# Mutations in a minibinder against a Clostridiaceae NUDIX hydrolase

The target was a NUDIX family hydrolase from Clostridiaceae, or possibly one domain of it.

Target sequence: MIRKSFGNKTEGINYIDRIGAYAIIFSKENKVAVAKTSTGYFLLGGGVESGETDEECIKRECLEEVGISVEVKDFICNGDLYRWSDTLKYYMHSIGNFYLAELVGKVSEPIEEDHELVWLEFEEAYKKLLLEHQAWAIKQALILKNK

Starting binder sequence: MEEELEELREQIEEYRESVKKYKASGLDHKNRRKARRGLKKQFRTIAEMLFDLEEQLDELAEDDNFDERDQNDKDEYDRLQKKFFKIFSEYAQF

Here is the predicted structure of the unmutated complex.
């Protein structure tokens, strides 16, 4: 299993563990699907809710964020990041499980004014993804995809 | 500080009820996303209250006047903070 830790845990600070599941989706032109938001670019996915699997989380988040249906494929890697979250205004230990996924189709109308599905060239996605462990994960995904 | 701790307690209980409703709901994707935005807003409000109270308690702890009542307030704060993060980590990780 491929695993890597990012960021520096500061002694004496309480970090909230947040377990998330994320989809890495390539187009046929090797572009990467990302969500563009007011605070940055992120992979599609989010926090795993009580009672749901990683696959269920990814499917739910893709539908909620950008209105697409996906098929979840191979697990790629696990990455975690110690950071301050401007969105939540707290110190977070973001734990990500990253999966290859394939776009099945558009299922619903756009749902979020704050989330825009954008397809980026790999190098651009790598540079623009806000969270270091997510950027690392798409690199791992590219390696796996080309095996 | 007692009034602020009471307000914090009430906000955490409202958050707990909001999370419970969210998890029990059969909402379609649009309404589910809207509810999640509400939960994020509640989280931020409580987190700001926690940071403000923690700062106040830290200042009091550096003061020669820190007494048993201040310690009781600190203990209640710690209990409420733990409860809040348990709700977030066990029920909703949005």
């Amino acid at each position: 299993m491929i695993r890597k830790s990012f960021g520096n845990k500061t002694e004496g600070i309480n970090y909230i563990d947040r377990i998330g599941a994320y989809a890495i989706i390539f187009s046929k032109e090797n572009k990467v699907a990302v969500a563009k938001t007011s605070t940055g670019y992120f992979l599609l996915g989010g926090g795993v809710e009580s009672g749901e699997t990683d696959e269920e989380c990814i499917k739910r988040e893709c539908l909620e964020e950008v209105g697409i249906s996906v098929e979840v494929k191979d697990f790629i890697c696990n990455g975690d990041l110690y950071r301050w979250s401007d969105t939540l205004k707290y110190y977070m230990h973001s734990i990500g499980n990253f999966y290859l996924a394939e776009l099945v189709g558009k299922v619903s109308e756009p749902i979020e004014e704050d989330h825009e599905l954008v397809w980026l060239e790999f190098e651009e996605a790598y540079k623009k993804l806000l969270l270091e462990h997510q950027a690392w994960a798409i690199k791992q995904a590219l390696i796996l995809k080309n095996k | 500080m007692e009034e602020e701790l009471e307000e914090l307690r009430e906000q955490i209980e409202e958050y707990r009820e909001s999370v419970k409703k969210y998890k029990a709901s059969g909402l379609d994707h649009k309404n589910r996303r809207k509810a999640r935005r509400g939960l994020k807003k509640q989280f931020r409000t409580i987190a700001e209250m926690l940071f403000d109270l923690e700062e106040q308690l830290d200042e009091l702890a550096e003061d020669d006047n820190f007494d048993e009542r201040d310690q009781n307030d600190k203990d209640e704060y710690d209990r409420l903070q733990k409860k809040f993060f348990k709700i977030f980590s066990e029920y909703a990780q949005f």

All structures and binding effects here are model predictions, and experiments might show something different.

## F94I

With F94I, the binder was predicted to hold the target more loosely than the starting design, the first incumbent. The mutation replaced the aromatic ring of the binder's last residue, in a loop, with a smaller, branched side chain. Neither version could be placed reliably on the target, so no contact explained the decline. F94 stayed.

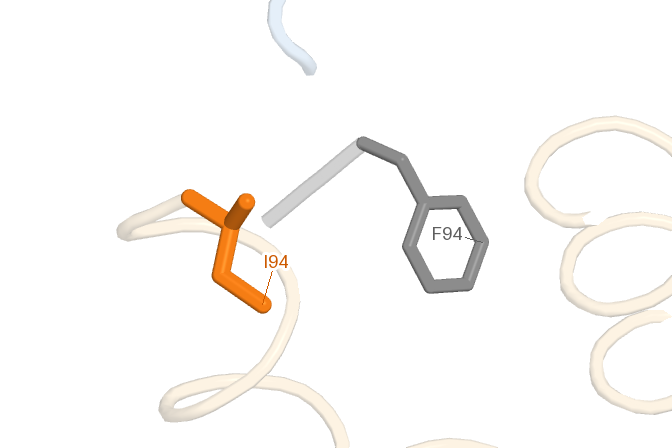
F94I, with the old binder laid onto the new pose, the old side chain gray and the new one orange; target residues, blue in close-ups, are too distant to be drawn. The close-ups each come from a single predicted structure, whose polar contacts are dashed; a bond that most other predictions lack is treated as absent in the text.

## R37Y

Relative to the incumbent, R37Y made the design a poorer predicted binder. It exchanged a flexible, positive side chain in helix 2 for a neutral aromatic one. The binding geometry was uncertain before and after, which left the cause open, and the mutation was dropped.

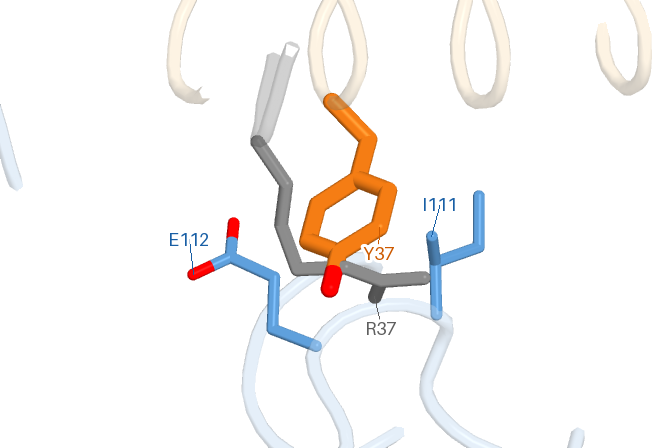
R37Y, shown with target residues I111 and E112.

## H29A

All told, the H29A mutant was expected to bind more weakly than the incumbent. Alanine generally suits a helix, but here it also removed an imidazole ring from helix 2. Without a dependable model of either complex, the loss could not be traced to an interaction. H29 was retained.

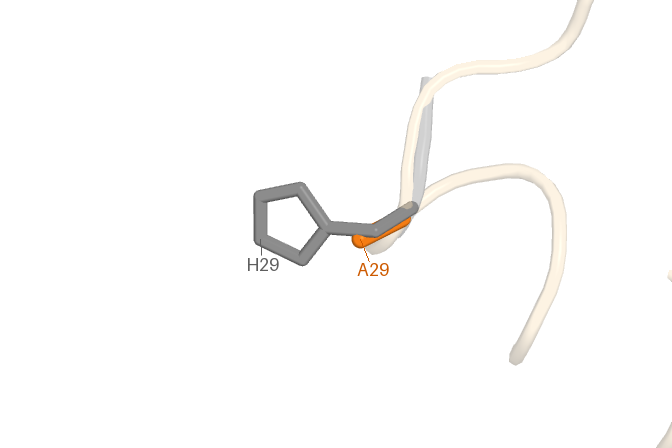
H29A, with the old binder laid onto the new pose and no target residue near enough to draw.

## Q93N

Q93N loosened predicted binding compared with the incumbent. It kept the amide in the binder's C-terminal loop but shortened its reach by one methylene. Neither design had a trustworthy position on the target, so whether reach mattered was unclear. Q93 stayed.

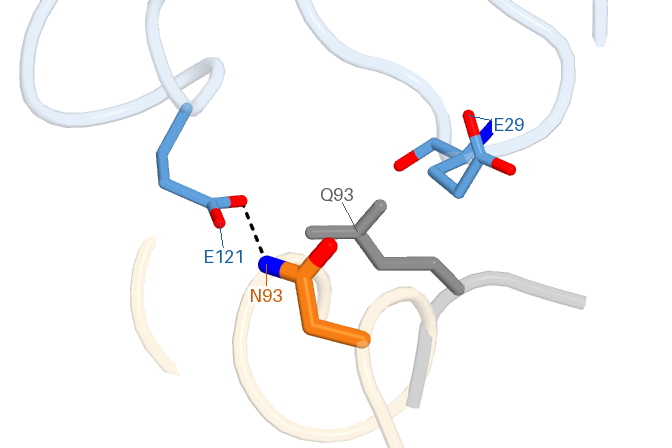
Q93N, with the old binder laid onto the new pose and target residues E29 and E121 drawn.

## F88R

Set against the incumbent, F88R gave a poorer binder in the predictions. A hydrophobic ring in helix 3 became a long, charged side chain, which is generally harder to bury. Both complexes were too uncertain to show whether that cost applied, and the starting design remained the incumbent.

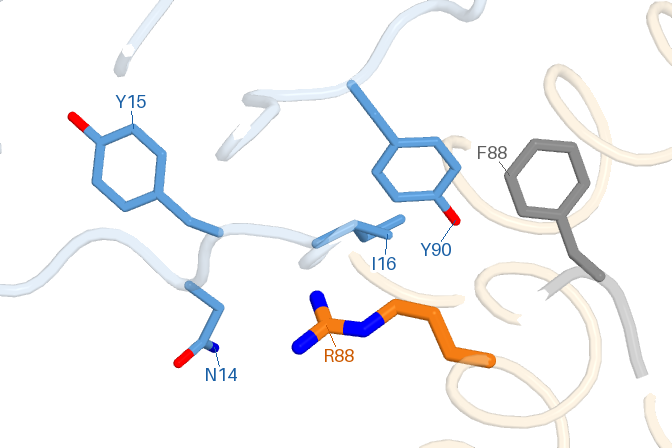
F88R, with the old binder laid onto the new pose, beside target residues N14, Y15, I16 and Y90.

## F85H

Overall, the F85H mutant was predicted to bind far more strongly than the incumbent. With phenylalanine at this helix 3 position, the binder had no well-defined place on the target. With histidine it had one: H85 packed against target N14, I16 and Y90 and formed a hydrogen bond to Y90.

Histidine keeps a flat ring for packing while adding nitrogens that can donate or accept hydrogen bonds. That combination plausibly suited a target patch made of an amide, an aliphatic side chain and a phenol. F85H was carried forward in the new incumbent.

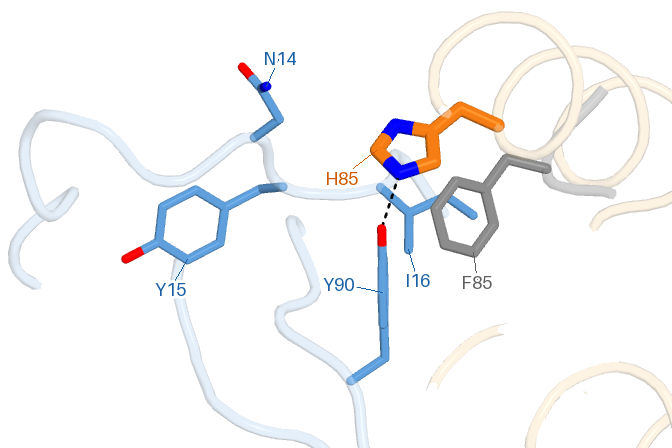
F85H, shown with target residues N14, Y15, I16 and Y90.

## E2K

With E2K, modelled binding was about as tight as the incumbent's. The mutation reversed a charge near the start of helix 1, where neither glutamate nor lysine made lasting contact with the target. That probably explained the indifference, and E2K was not kept.

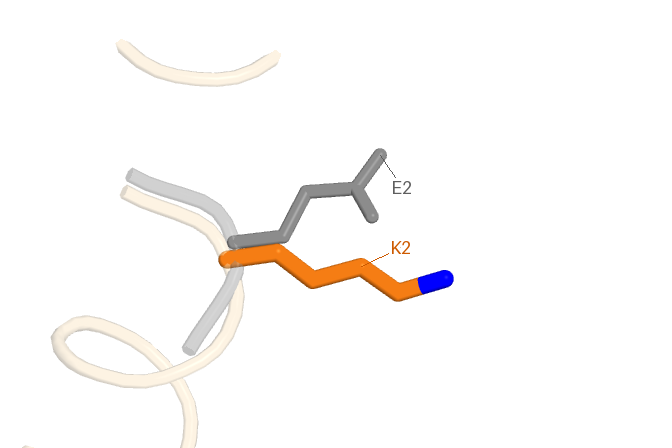
E2K, with no target residue close enough to draw.

## E55D

Relative to the incumbent, E55D yielded a roughly equivalent predicted binder. It shortened an acidic side chain in helix 2 while preserving the charge. Neither residue engaged the target consistently, so there was apparently little to gain or lose. E55 stayed.

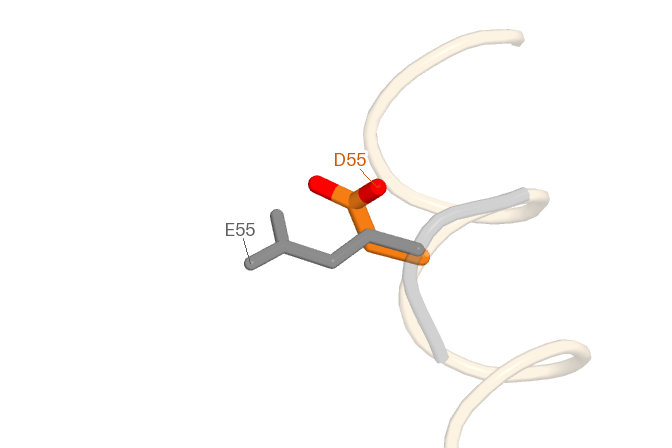
E55D, with no target residue within drawing distance.

## H85Q

The H85Q mutant was computed to bind far more weakly than the incumbent. Glutamine at this helix 3 site still rested against target I16, but it lost histidine's packing on target N14 and Y90 and the hydrogen bond to Y90. Polarity alone therefore seemed insufficient, perhaps because a flexible amide could not reproduce the shape of the ring. H85 was retained.

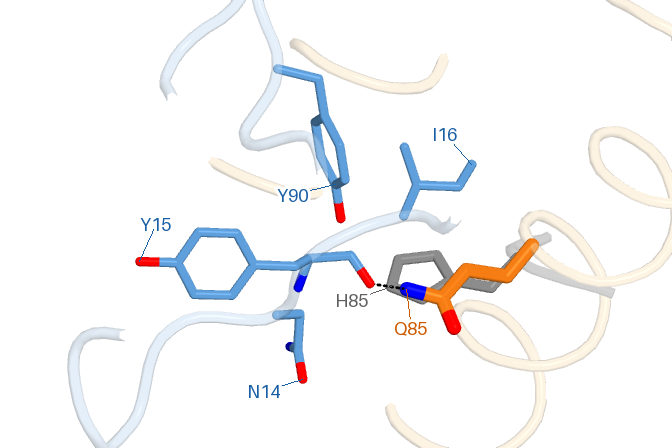
H85Q, shown with target residues N14, Y15, I16 and Y90.

## H85K

H85K left the binder with a far looser predicted hold than the incumbent's. Lysine kept the packing on target I16 and found a hydrogen bond to the backbone of target Y15, but gave up histidine's contacts with N14 and Y90.

The losses extended to binder L50, which no longer packed on target Y90, and binder Q81, which lost its hydrogen bond to the same tyrosine. This suggested that H85 helped organize a cluster around Y90, for which the new backbone bond was a poor substitute. The mutation was discarded.

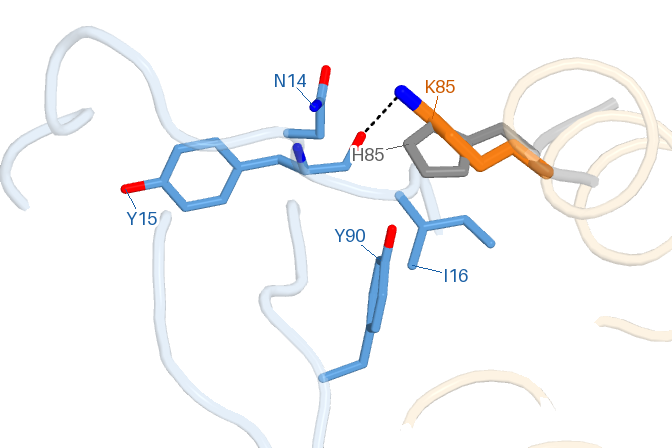
H85K, shown with target residues N14, Y15, I16 and Y90.

## F43Y

Compared with the incumbent, F43Y made a far poorer predicted binder. F43, in helix 2, had lain against target I16, L88 and Y90, whereas the tyrosine mutant could not be positioned with any certainty. The only chemical addition was a hydroxyl, which may have crowded this largely hydrophobic patch or been buried without a partner. F43 stayed.

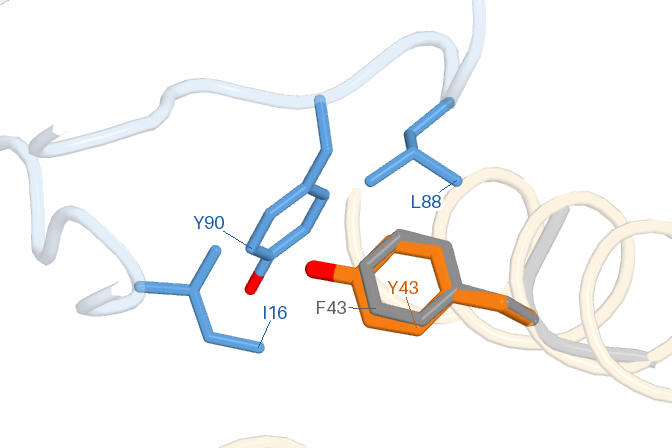
F43Y, with the mutant laid onto the earlier design's pose and target residues I16, L88 and Y90 drawn.

## H85M

All told, the H85M mutant was expected to bind far more weakly than the incumbent. Histidine's contacts with target N14, I16 and Y90 gave way to an unresolved binding geometry. Methionine, like the original phenylalanine, offered nonpolar bulk with little capacity for hydrogen bonding. Taken with glutamine and lysine, it suggested that the site favored a ring and a polar group together. H85 again stayed.

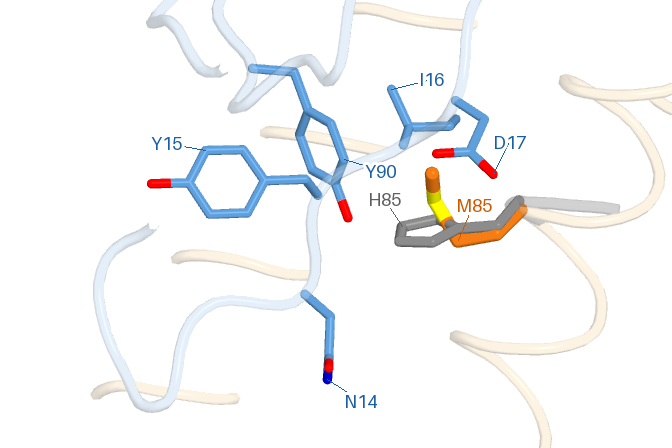
H85M, with the mutant laid onto the earlier design's pose, beside target residues N14, Y15, I16, D17 and Y90.

## R36M

With R36M, the binder was predicted to hold the target much as the incumbent did. R36, in helix 2, had formed salt bridges with target E49, E64 and E112, but had also sat near the positive charge of target R60. Methionine only grazed E49, while binder R32 gained packing against R60.

Exposed salt bridges often contribute little net energy, and relief of the repulsion, together with the new packing, may have offset their loss. R36M was not carried forward.

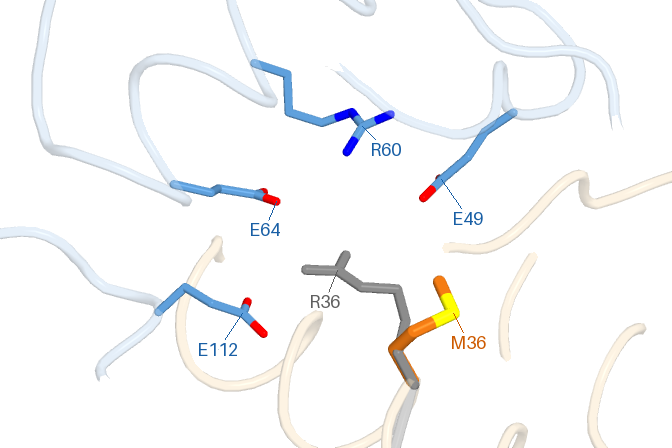
R36M, shown with target residues E49, R60, E64 and E112.

## A92V

Relative to the incumbent, A92V produced a poorer modelled binder. Neither alanine nor valine at this position in the C-terminal loop kept steady contact with the target. Elsewhere, binder R32 lost its salt bridge to target E49, and binder R44 lost its packing on target K89. The branched side chain may have shifted how the binder sat, although local contacts offered no explanation. A92 was retained.

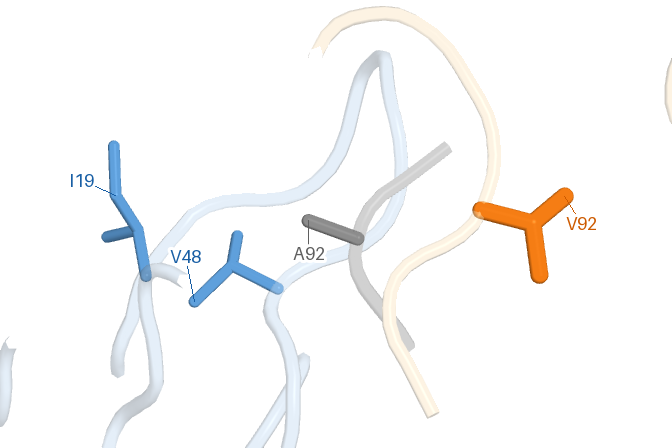
A92V, shown with target residues I19 and V48.

## R36I

On balance, the R36I mutant was predicted to bind more strongly than the incumbent. Like methionine, isoleucine merely brushed target E49, giving up arginine's salt bridges and its unfavorable approach to target R60. Binder R32 again gained packing on R60. This time binder R33 also gained a salt bridge to target E61, while coming close to the like charge of R60.

Removing the charge at position 36 could not be the whole explanation, since methionine had done that too. The more rigid, branched isoleucine may have let neighboring helix 2 residues settle more favorably against the acidic patch. R36I was kept.

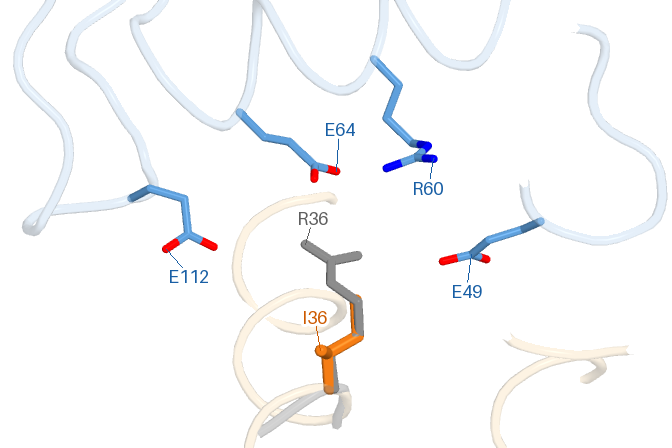
R36I, shown with target residues E49, R60, E64 and E112.

## R36I/F85H

The best design overall carried R36I/F85H. It was predicted to bind far better than the starting design, and its interface was modelled with confidence.

Final binder sequence: MEEELEELREQIEEYRESVKKYKASGLDHKNRRKAIRGLKKQFRTIAEMLFDLEEQLDELAEDDNFDERDQNDKDEYDRLQKKFHKIFSEYAQF

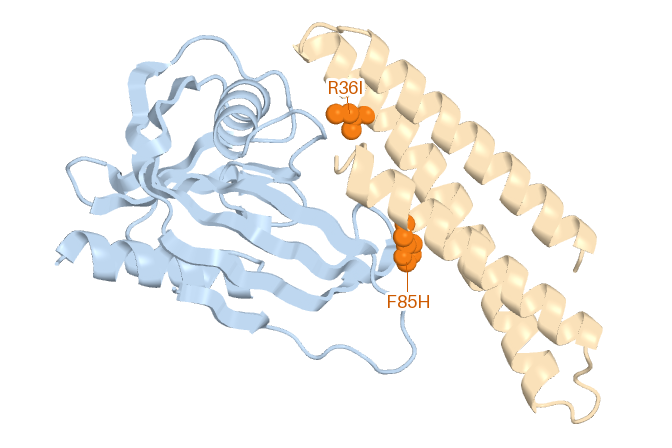
The whole final complex, with the target pale blue, the binder pale orange and the R36I/F85H side chains as orange spheres.

## What the predictions favored

The clearest preferences lay around target I16 and Y90. At binder position 85, the predictions favored histidine, apparently for a ring that could both pack and hydrogen-bond; phenylalanine, methionine, glutamine and lysine all fared far worse. At position 43, they strongly favored phenylalanine over tyrosine. Binder A47, L50 and F51 added nonpolar packing on target Y90, binder Q81 hydrogen-bonded to target N14 and Y90, and binder F88 lay against target I16, R18, L88 and M92.

A second region centered on the target's glutamates. Binder R32 paired with E49 and E64, and binder R33 with E61, E64 and E112, while binder Y22 and H29 hydrogen-bonded to E49 and E64, respectively. Target R60 sat among these acids, and more positive charge was not automatically better: at binder position 36, isoleucine was favored over both arginine and methionine.

Backbone hydrogen bonds extended the modelled interface. Binder R44 bonded to the main chain of target T87, binder S89 to that of D17, and binder Q93 to that of I19 and V48, while the backbones of binder Q93 and F94 engaged target R18.

The predictions disfavored H29A, R37Y, F88R, Q93N and F94I, though these were tried only on the poorly placed starting design. They also disfavored A92V and were indifferent to E2K and E55D. Above all, they favored a binder with histidine at 85, a ring without a hydroxyl at 43, and isoleucine at 36 beside the arginines facing the acidic patch.